How can a small helical protein grip a surface where greasy and aromatic side chains sit among charged and hydrogen-bonding ones? Covering nonpolar surface generally pays, but burying a polar group without a partner has a cost. Here that problem is posed to a minibinder by the strands, helices and loops of an IrrE N-terminal-like domain-containing protein from Clostridia.

The target's sequence is MKKNIHARVKHLVQKYETRDPLRLAKYLNIHVVHKEYSHHTKGYYIKTLRNKFIVVNSTLDEYSQRIVLAHELGHAILHSSEPIYFIREYTLFPIGPYECEANKFAAELLIDDYDIKEMRYQPISYIASTLGVNEELVEYKILHMK

The starting binder's sequence is MSEVDKELKKILGDAYDVLDEIFYKTFGVKDEEQYERAKRLFVKYYKKYGKNFEKVFEEVKKTLSQ

Predicted structure:
């Protein structure tokens, strides 16, 4: 059974009064670093002892950077029980459930339930375009609303 | 690129690209001299403890605070 990611996000948004992943990272003492990479690297999460870092590829467009940051924030909040985490060979490189959980976290954070309810009869492509997110994020949000 | 930096890039991979951010925050490095020392200590303790990175980071932090 997956964690109740909806409830976790709802609590965070209520506690900090924001859906902005950059503001949440700041409140949670997560260090966000923007660096230039090729298009093959979108971002990643690093934890060293008690310090958490999110790196976002600054060459991505503004919407993509926001989605990447929300995704990596999901890892920082949901998957950060170990004292050391970085992307090379010494961590869980989640291929399945961890990546799905981080995607759901991002969808819950960036897409309000109200927005989906208002557009419930529209195609996924219209919803994504209207909200400035990708279709996969909208799909994850819809699938996990209940 | 120095030999220490080549080893660090091999050990840390993509995390090397933000090495200064990591070392500054994790070890409280204040200047270039301490930063260069942190690099040498990291490689030294990695050779000793291998992929036990928690131990490597802890020993570097302990040594730098002495």
């Amino acid at each position: 059974m997956k964690k109740n990611i909806h409830a976790r996000v709802k609590h965070l948004v209520q506690k900090y009064e924001t859906r902005d992943p950059l503001r949440l990272a700041k409140y949670l003492n997560i260090h966000v670093v923007h660096k230039e990479y090729s298009h093959h690297t979108k971002g990643y999460y690093i934890k060293t002892l008690r310090n958490k870092f999110i790196v976002v590829n600054s060459t991505l467009d503004e919407y993509s950077q926001r989605i990447v940051l929300a995704h990596e924030l999901g890892h920082a909040i949901l998957h950060s029980s170990e004292p050391i985490y970085f992307i090379r060979e010494y961590t869980l490189f989640p291929i399945g459930p961890y990546e799905c959980e981080a995607n759901k976290f991002a969808a819950e954070l960036l897409i309000d339930d109200y927005d989906i309810k208002e557009m419930r009869y529209q195609p996924i492509s219209y919803i994504a375009s209207t909200l400035g997110v990708n279709e996969e994020l909208v799909e994850y949000k819809i699938l996990h609303m209940k | 690129m120095s030999e220490v930096d080549k080893e660090l890039k091999k050990i840390l991979g993509d995390a090397y690209d933000v090495l200064d951010e990591i070392f500054y925050k994790t070890f409280g490095v204040k200047d270039e001299e301490q930063y260069e020392r942190a690099k040498r200590l990291f490689v030294k303790y990695y050779k000793k403890y291998g992929k036990n990175f928690e131990k490597v980071f802890e020993e570097v932090k302990k040594t730098l605070s002495q």

All structures and binding outcomes here are computed, not measured, and may be mistaken. Each variant makes substitutions in the current lead, which at first is the starting binder.

Is the L12R, E21L variant predicted to bind more or less avidly than the current lead? Far less avidly. Binder L12, in helix 1, only grazes target F86 and R88, while binder E21, in helix 2, rests on target V33. The variant cannot be placed reliably on the target, so there are no new contacts to show which substitution does the harm.

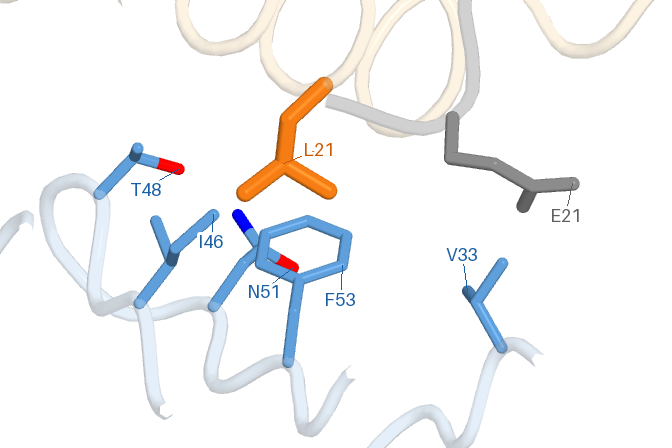
E21L is overlaid on the earlier pose near target V33 and F53, with the old side chain gray, the new one orange and target residues blue. The close-ups each come from a single predicted structure, whose polar contacts are dashed; a bond that most other predictions lack is treated as absent in the text.

In modelled binding, is V4S with T26A an improvement or a regression? A regression. Binder V4, in helix 1, has no lasting contact, but T26 in helix 2 hydrogen-bonds to target T48 and lies against L49. Alanine lacks the hydroxyl for that bond, a plausible cause, although the variant's position is uncertain and V4S may contribute.

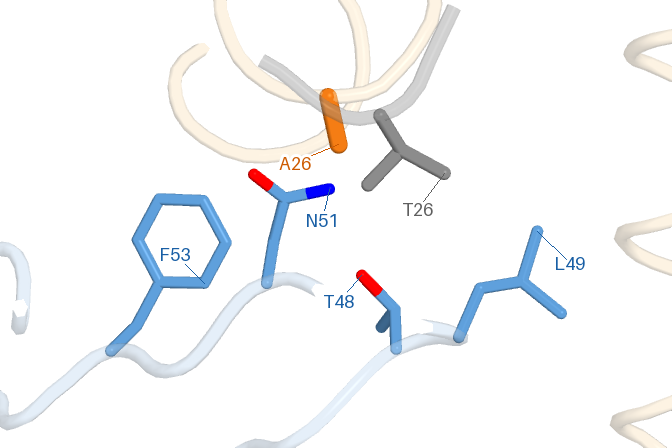
T26A is shown with target T48, L49, N51 and F53.

If the I22V, K25V variant were built, would it beat the current lead? Probably not; they are predicted to be even, so the lead stays. In helix 2, binder I22 reaches target I46, T48 and F53, whereas the shorter valine keeps only F53. Binder V25 retains lysine's contacts with target H31 and F53 and adds N51, and binder E21 also gains target F53. These gains may offset the losses.

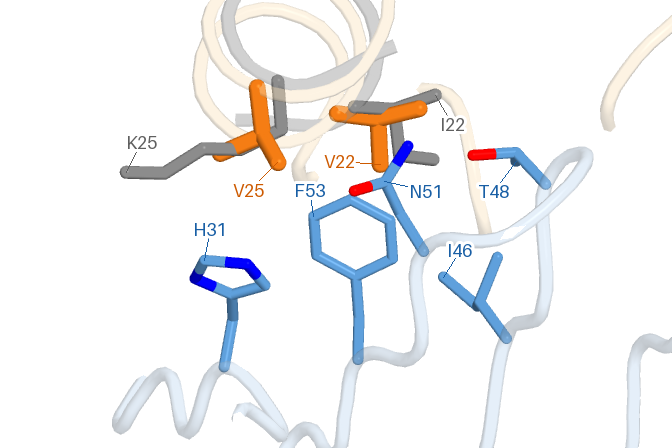
K25V and I22V are shown with target H31, I46, T48, N51 and F53.

Is the I22M, F57E version expected to be a better binder? No, a poorer one. Binder I22 sits on the target's strands, and binder F57, in helix 4, covers target T48, L49 and I84. No dependable complex emerges. A carboxylate would seem ill suited to that largely nonpolar patch, but its effect cannot be separated from the methionine's.

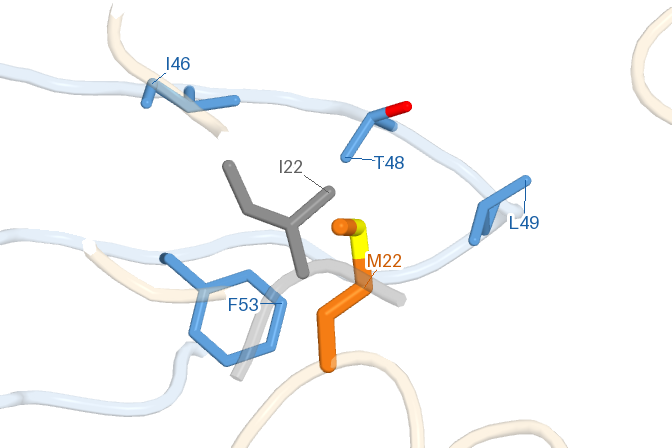
I22M is shown with target I46, T48, L49 and F53.

Should we expect K9Y with K61D to bind more or less avidly? Less avidly. Binder K9, in helix 1, makes no steady contact, and K61, in helix 4, lies near the like charge of target R50. Reversing that charge looks attractive on paper, yet the variant finds no convincing placement. The contacts do not explain this result.

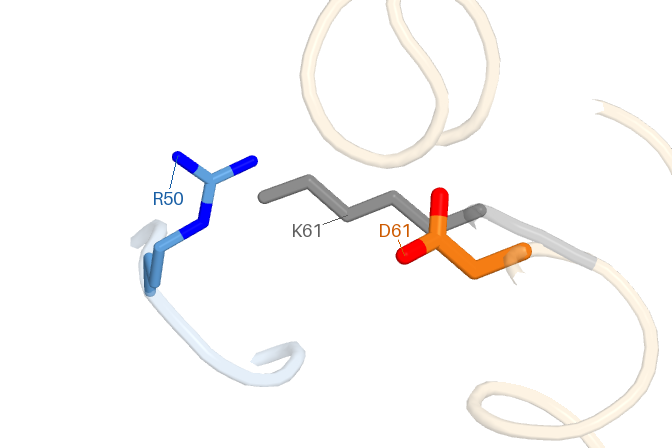
K61D is shown with target R50.

Does D14F with E54K improve predicted binding or set it back? Neither; it performs on par and is not kept. In helix 2, binder F14 preserves aspartate's packing and backbone hydrogen bond with target Y44, and adds Y37 and I87. In helix 4, binder E54 leans on target P83, but K54 only brushes L49, and binder F53 loses target F86. A gain in one helix may cancel a loss in the other.

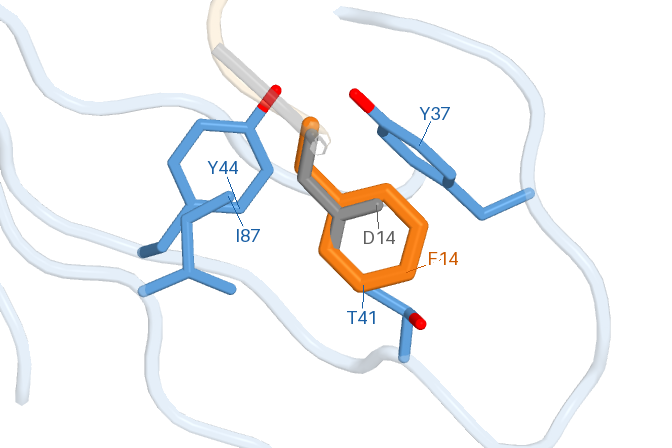
D14F is shown with target Y37, T41, Y44 and I87.

Would a variant built with A15W and K25Y outbind the current lead? Most likely yes, by prediction, and both helix 2 substitutions are carried forward. Binder A15 scarcely reaches target I46 and F86, whereas tryptophan presses against I84 and F86. Binder Y25 keeps target H31 and F53 and adds V33.

The binder also shifts. Its D14 and D17 form salt bridges with target R88 and give up their backbone hydrogen bonds to Y44 and K35, and binder V18 replaces D14 against target Y44. The large rings probably cover more nonpolar surface, but neither can take the credit alone.

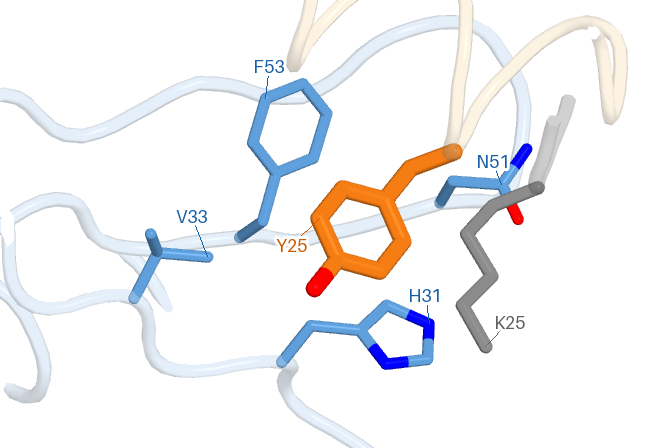
K25Y is shown with target H31, V33, N51 and F53.

Is the E21L, K51N version a better binder in the models? No, a far poorer one. Binder E21 now forms a salt bridge with target K35 and touches target F53; leucine exchanges these for V33. Binder V18 also loses target F86, while loop position 51 has no steady contact before or after. The lost charge pair is a reasonable suspect.

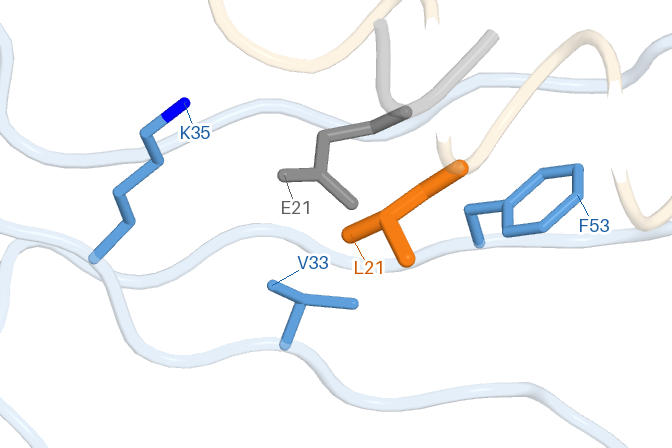
E21L is shown with target V33, K35 and F53.

Is D14I with K51N computed to bind more or less avidly? Far more avidly, and it becomes the current lead. Binder D14 touches target F86, pairs with R88 and hydrogen-bonds to Y90. Isoleucine instead settles against target Y37 and Y44 and restores the backbone hydrogen bond to Y44. The binder's loop residue N51 now meets target Y85.

Elsewhere, binder W15 trades target F86 for Y44 and I46, and binder I11 gains a backbone hydrogen bond to target R88. Binder D17 loses its salt bridge, and V18 leaves target Y44. A nonpolar side chain plausibly suits the tyrosine rings. K51N also appears in the preceding variant, so it does not guarantee a gain, but it may help here.

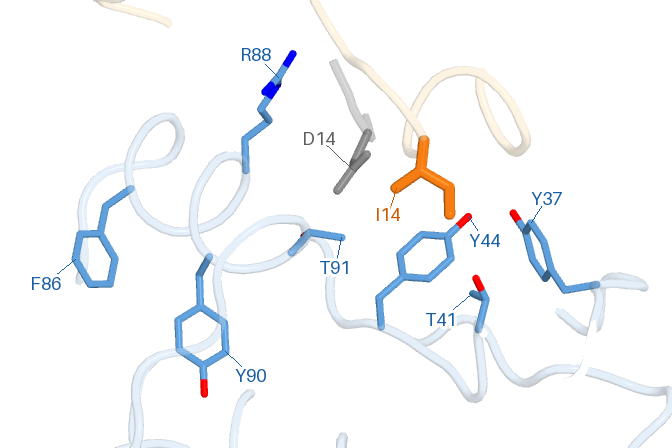
D14I is shown with target Y37, Y44, F86, R88 and Y90.

For predicted binding, is F53G with F57N an improvement or a regression? A large regression. These helix 4 rings flank target I84, with binder F53 also reaching target Y85 and R88, and binder F57 reaching target T48 and L49. Without them, no reliable arrangement is found. Lost packing is a likely reason, and glycine may also loosen the helix.

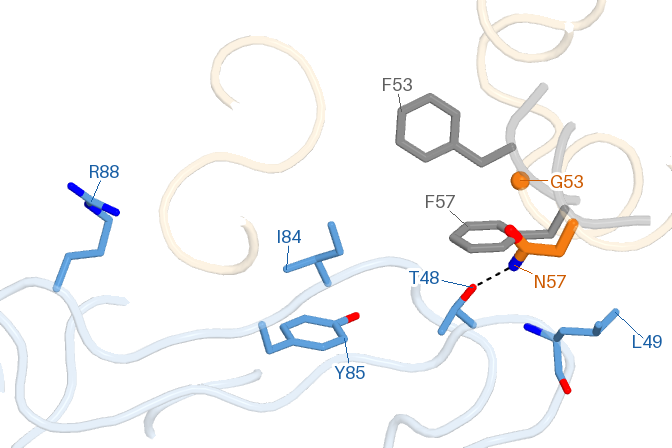
F57N and F53G are shown with target T48, L49, I84, Y85 and R88.

Supposing I14D with V18P were made, would it beat the current lead? Probably not; it is predicted to fall far short. Binder I14 lies on target Y37 and Y44, and binder V18 on target K35 and V55. The variant has no trustworthy docked position. Earlier leads accommodate D14, which casts suspicion on proline disrupting helix 2, although losing isoleucine may cost too.

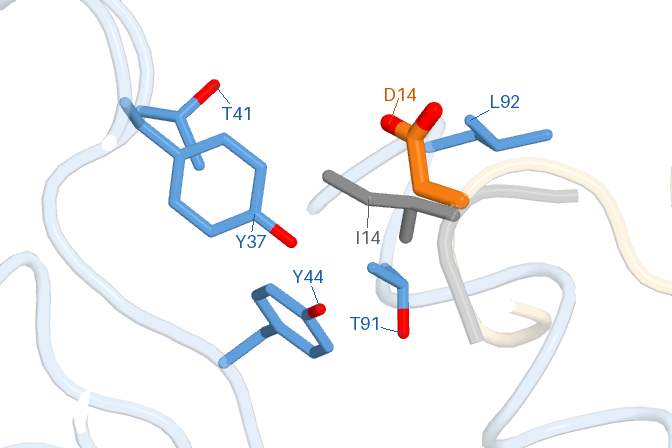
I14D is overlaid on the earlier pose near target Y37, T41, Y44 and T91.

Should the V18N, F57I version be a better binder? No, it is modelled as far poorer. Asparagine brings a polar amide to where binder V18 meets target K35 and V55, and isoleucine removes the binder ring lying across target T48, L49 and I84. Either could spoil the fit, and the complex is too uncertain to say which.

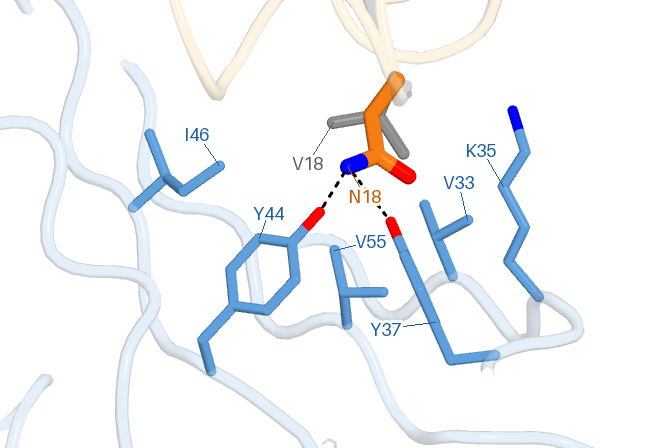
V18N is shown with target K35, Y37, Y44 and V55.

Does N51A with E54W bind more or less avidly in the prediction? Far less avidly. Alanine gives up binder N51's contact with target Y85. Binder E54 touches target I84 and hydrogen-bonds to its backbone, whereas tryptophan lies on L49. Farther off, binder I11 loses its bond to target R88, and binder W15 loses target I87 and R88. The original polar pair may help seat the binder along the target's helix.

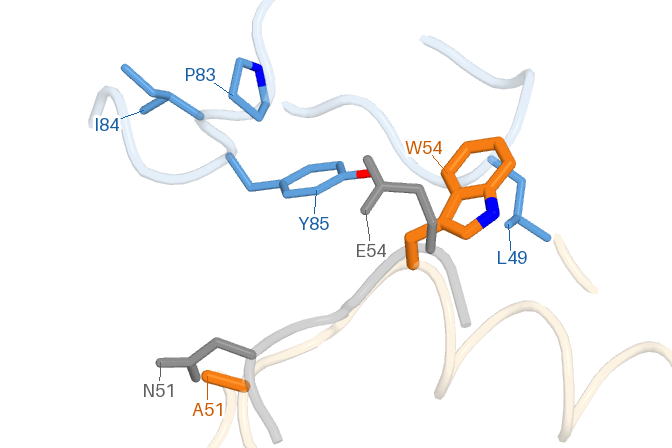
E54W and N51A are shown with target L49, P83, I84 and Y85.

Is E21I with Y25V a step forward or back in computed binding? A long step back. Binder I21 keeps target V33 and adds target F53, while binder V25 keeps target H31 and F53 and adds target N51. However, binder T26 no longer packs against target T48 and L49, and binder F53 loses target R88. An earlier variant with V25 breaks even, so losing the glutamate or the tyrosine ring may matter more than gaining valine.

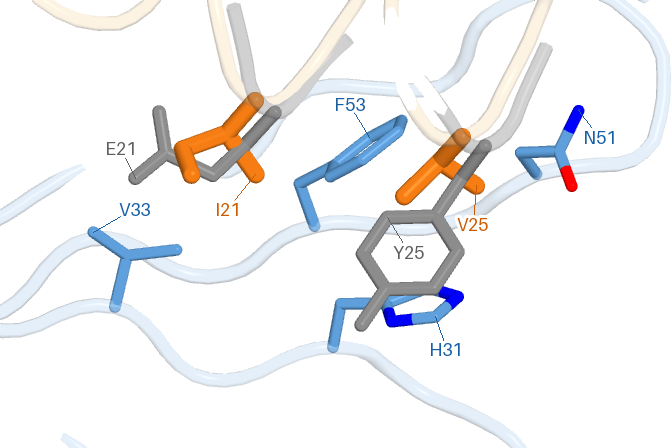
Y25V and E21I are shown with target H31, V33, N51 and F53.

Were I22V with E58L built, would it surpass the current lead? Probably not; its expected binding is far weaker. Binder V22 keeps target F53 but exchanges I46 for T48, and binder L58 only skims target L49, where E58 rests. Binder W15 moves from target I87 and R88 toward F86, and binder I11 loses its bond to R88. Since I22V is tolerated alongside K25V earlier, the cause may be E58L or the changed surroundings.

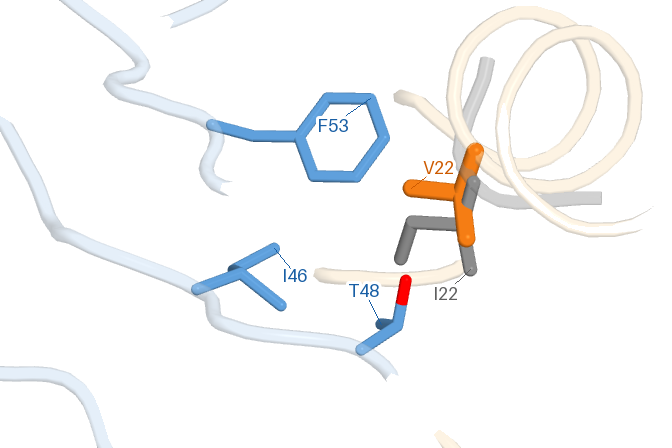
I22V is shown with target I46, T48 and F53.

Is the I14W, W15K version predicted to be the better binder? No, it is much poorer. Binder W15 nestles among target Y44, I46, I84, I87 and R88 and hydrogen-bonds to T91; lysine manages only F86. Binder W14 reaches target Y44, F86, I87 and R88, but lacks isoleucine's Y37 contact and backbone bond to Y44. Binder I11 and D17 lose their bonds to target R88 and Y37. New packing by binder V18 and a salt bridge from E21 to target K35 apparently cannot compensate.

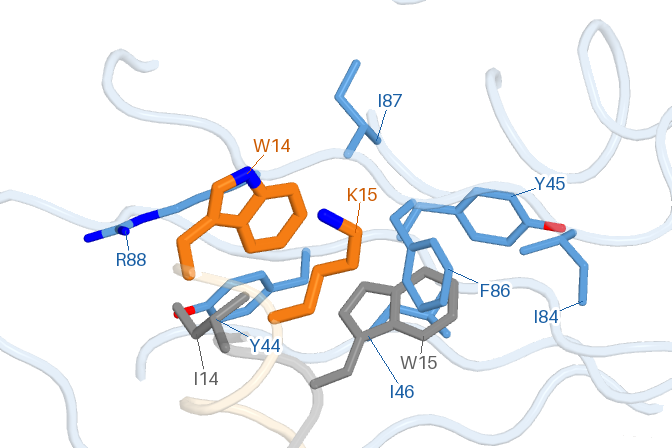
W15K and I14W are shown with target Y44, I46, I84, F86, I87 and R88.

The best design overall carries D14I, A15W, K25Y and K51N. It is predicted to bind far better than the start, with a confidently modelled interface.

Its sequence is MSEVDKELKKILGIWYDVLDEIFYYTFGVKDEEQYERAKRLFVKYYKKYGNNFEKVFEEVKKTLSQ

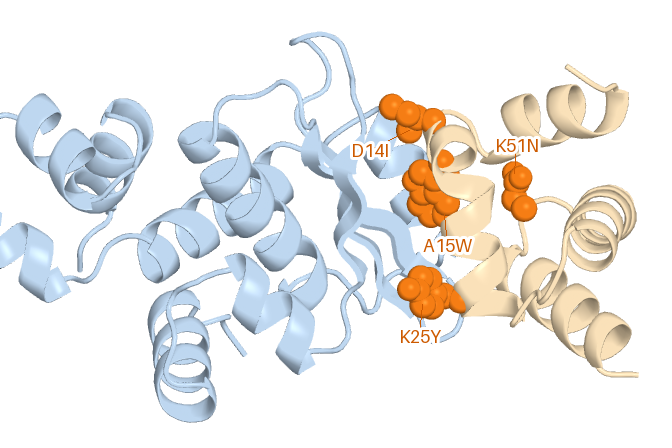
The whole final complex shows the target in pale blue and the binder in pale orange, with side chains that differ from the start as orange spheres.

What, then, does this target want? The predictions favor a largely nonpolar face on binder helix 2: isoleucine at 14 against target Y37 and Y44, tryptophan at 15 between the target's strands and helix, valine at 18 on V55, isoleucine at 22 on I46 and F53, and tyrosine at 25 on H31 and F53. On binder helix 4, they favor phenylalanines at 53 and 57 around target I84.

They also favor keeping polar binder residues beside that core: D17, T26 and E54 for hydrogen bonds to target Y37, T48 and the I84 backbone, asparagine at 51 against target Y85, and glutamate at 21 and 58. Because substitutions come in pairs, each preference is an inference. With that caution, the models argue against greasy replacements for binder E21, removing the rings at 15, 53 or 57, a polar side chain at 18, and proline or glycine within the contacting helices.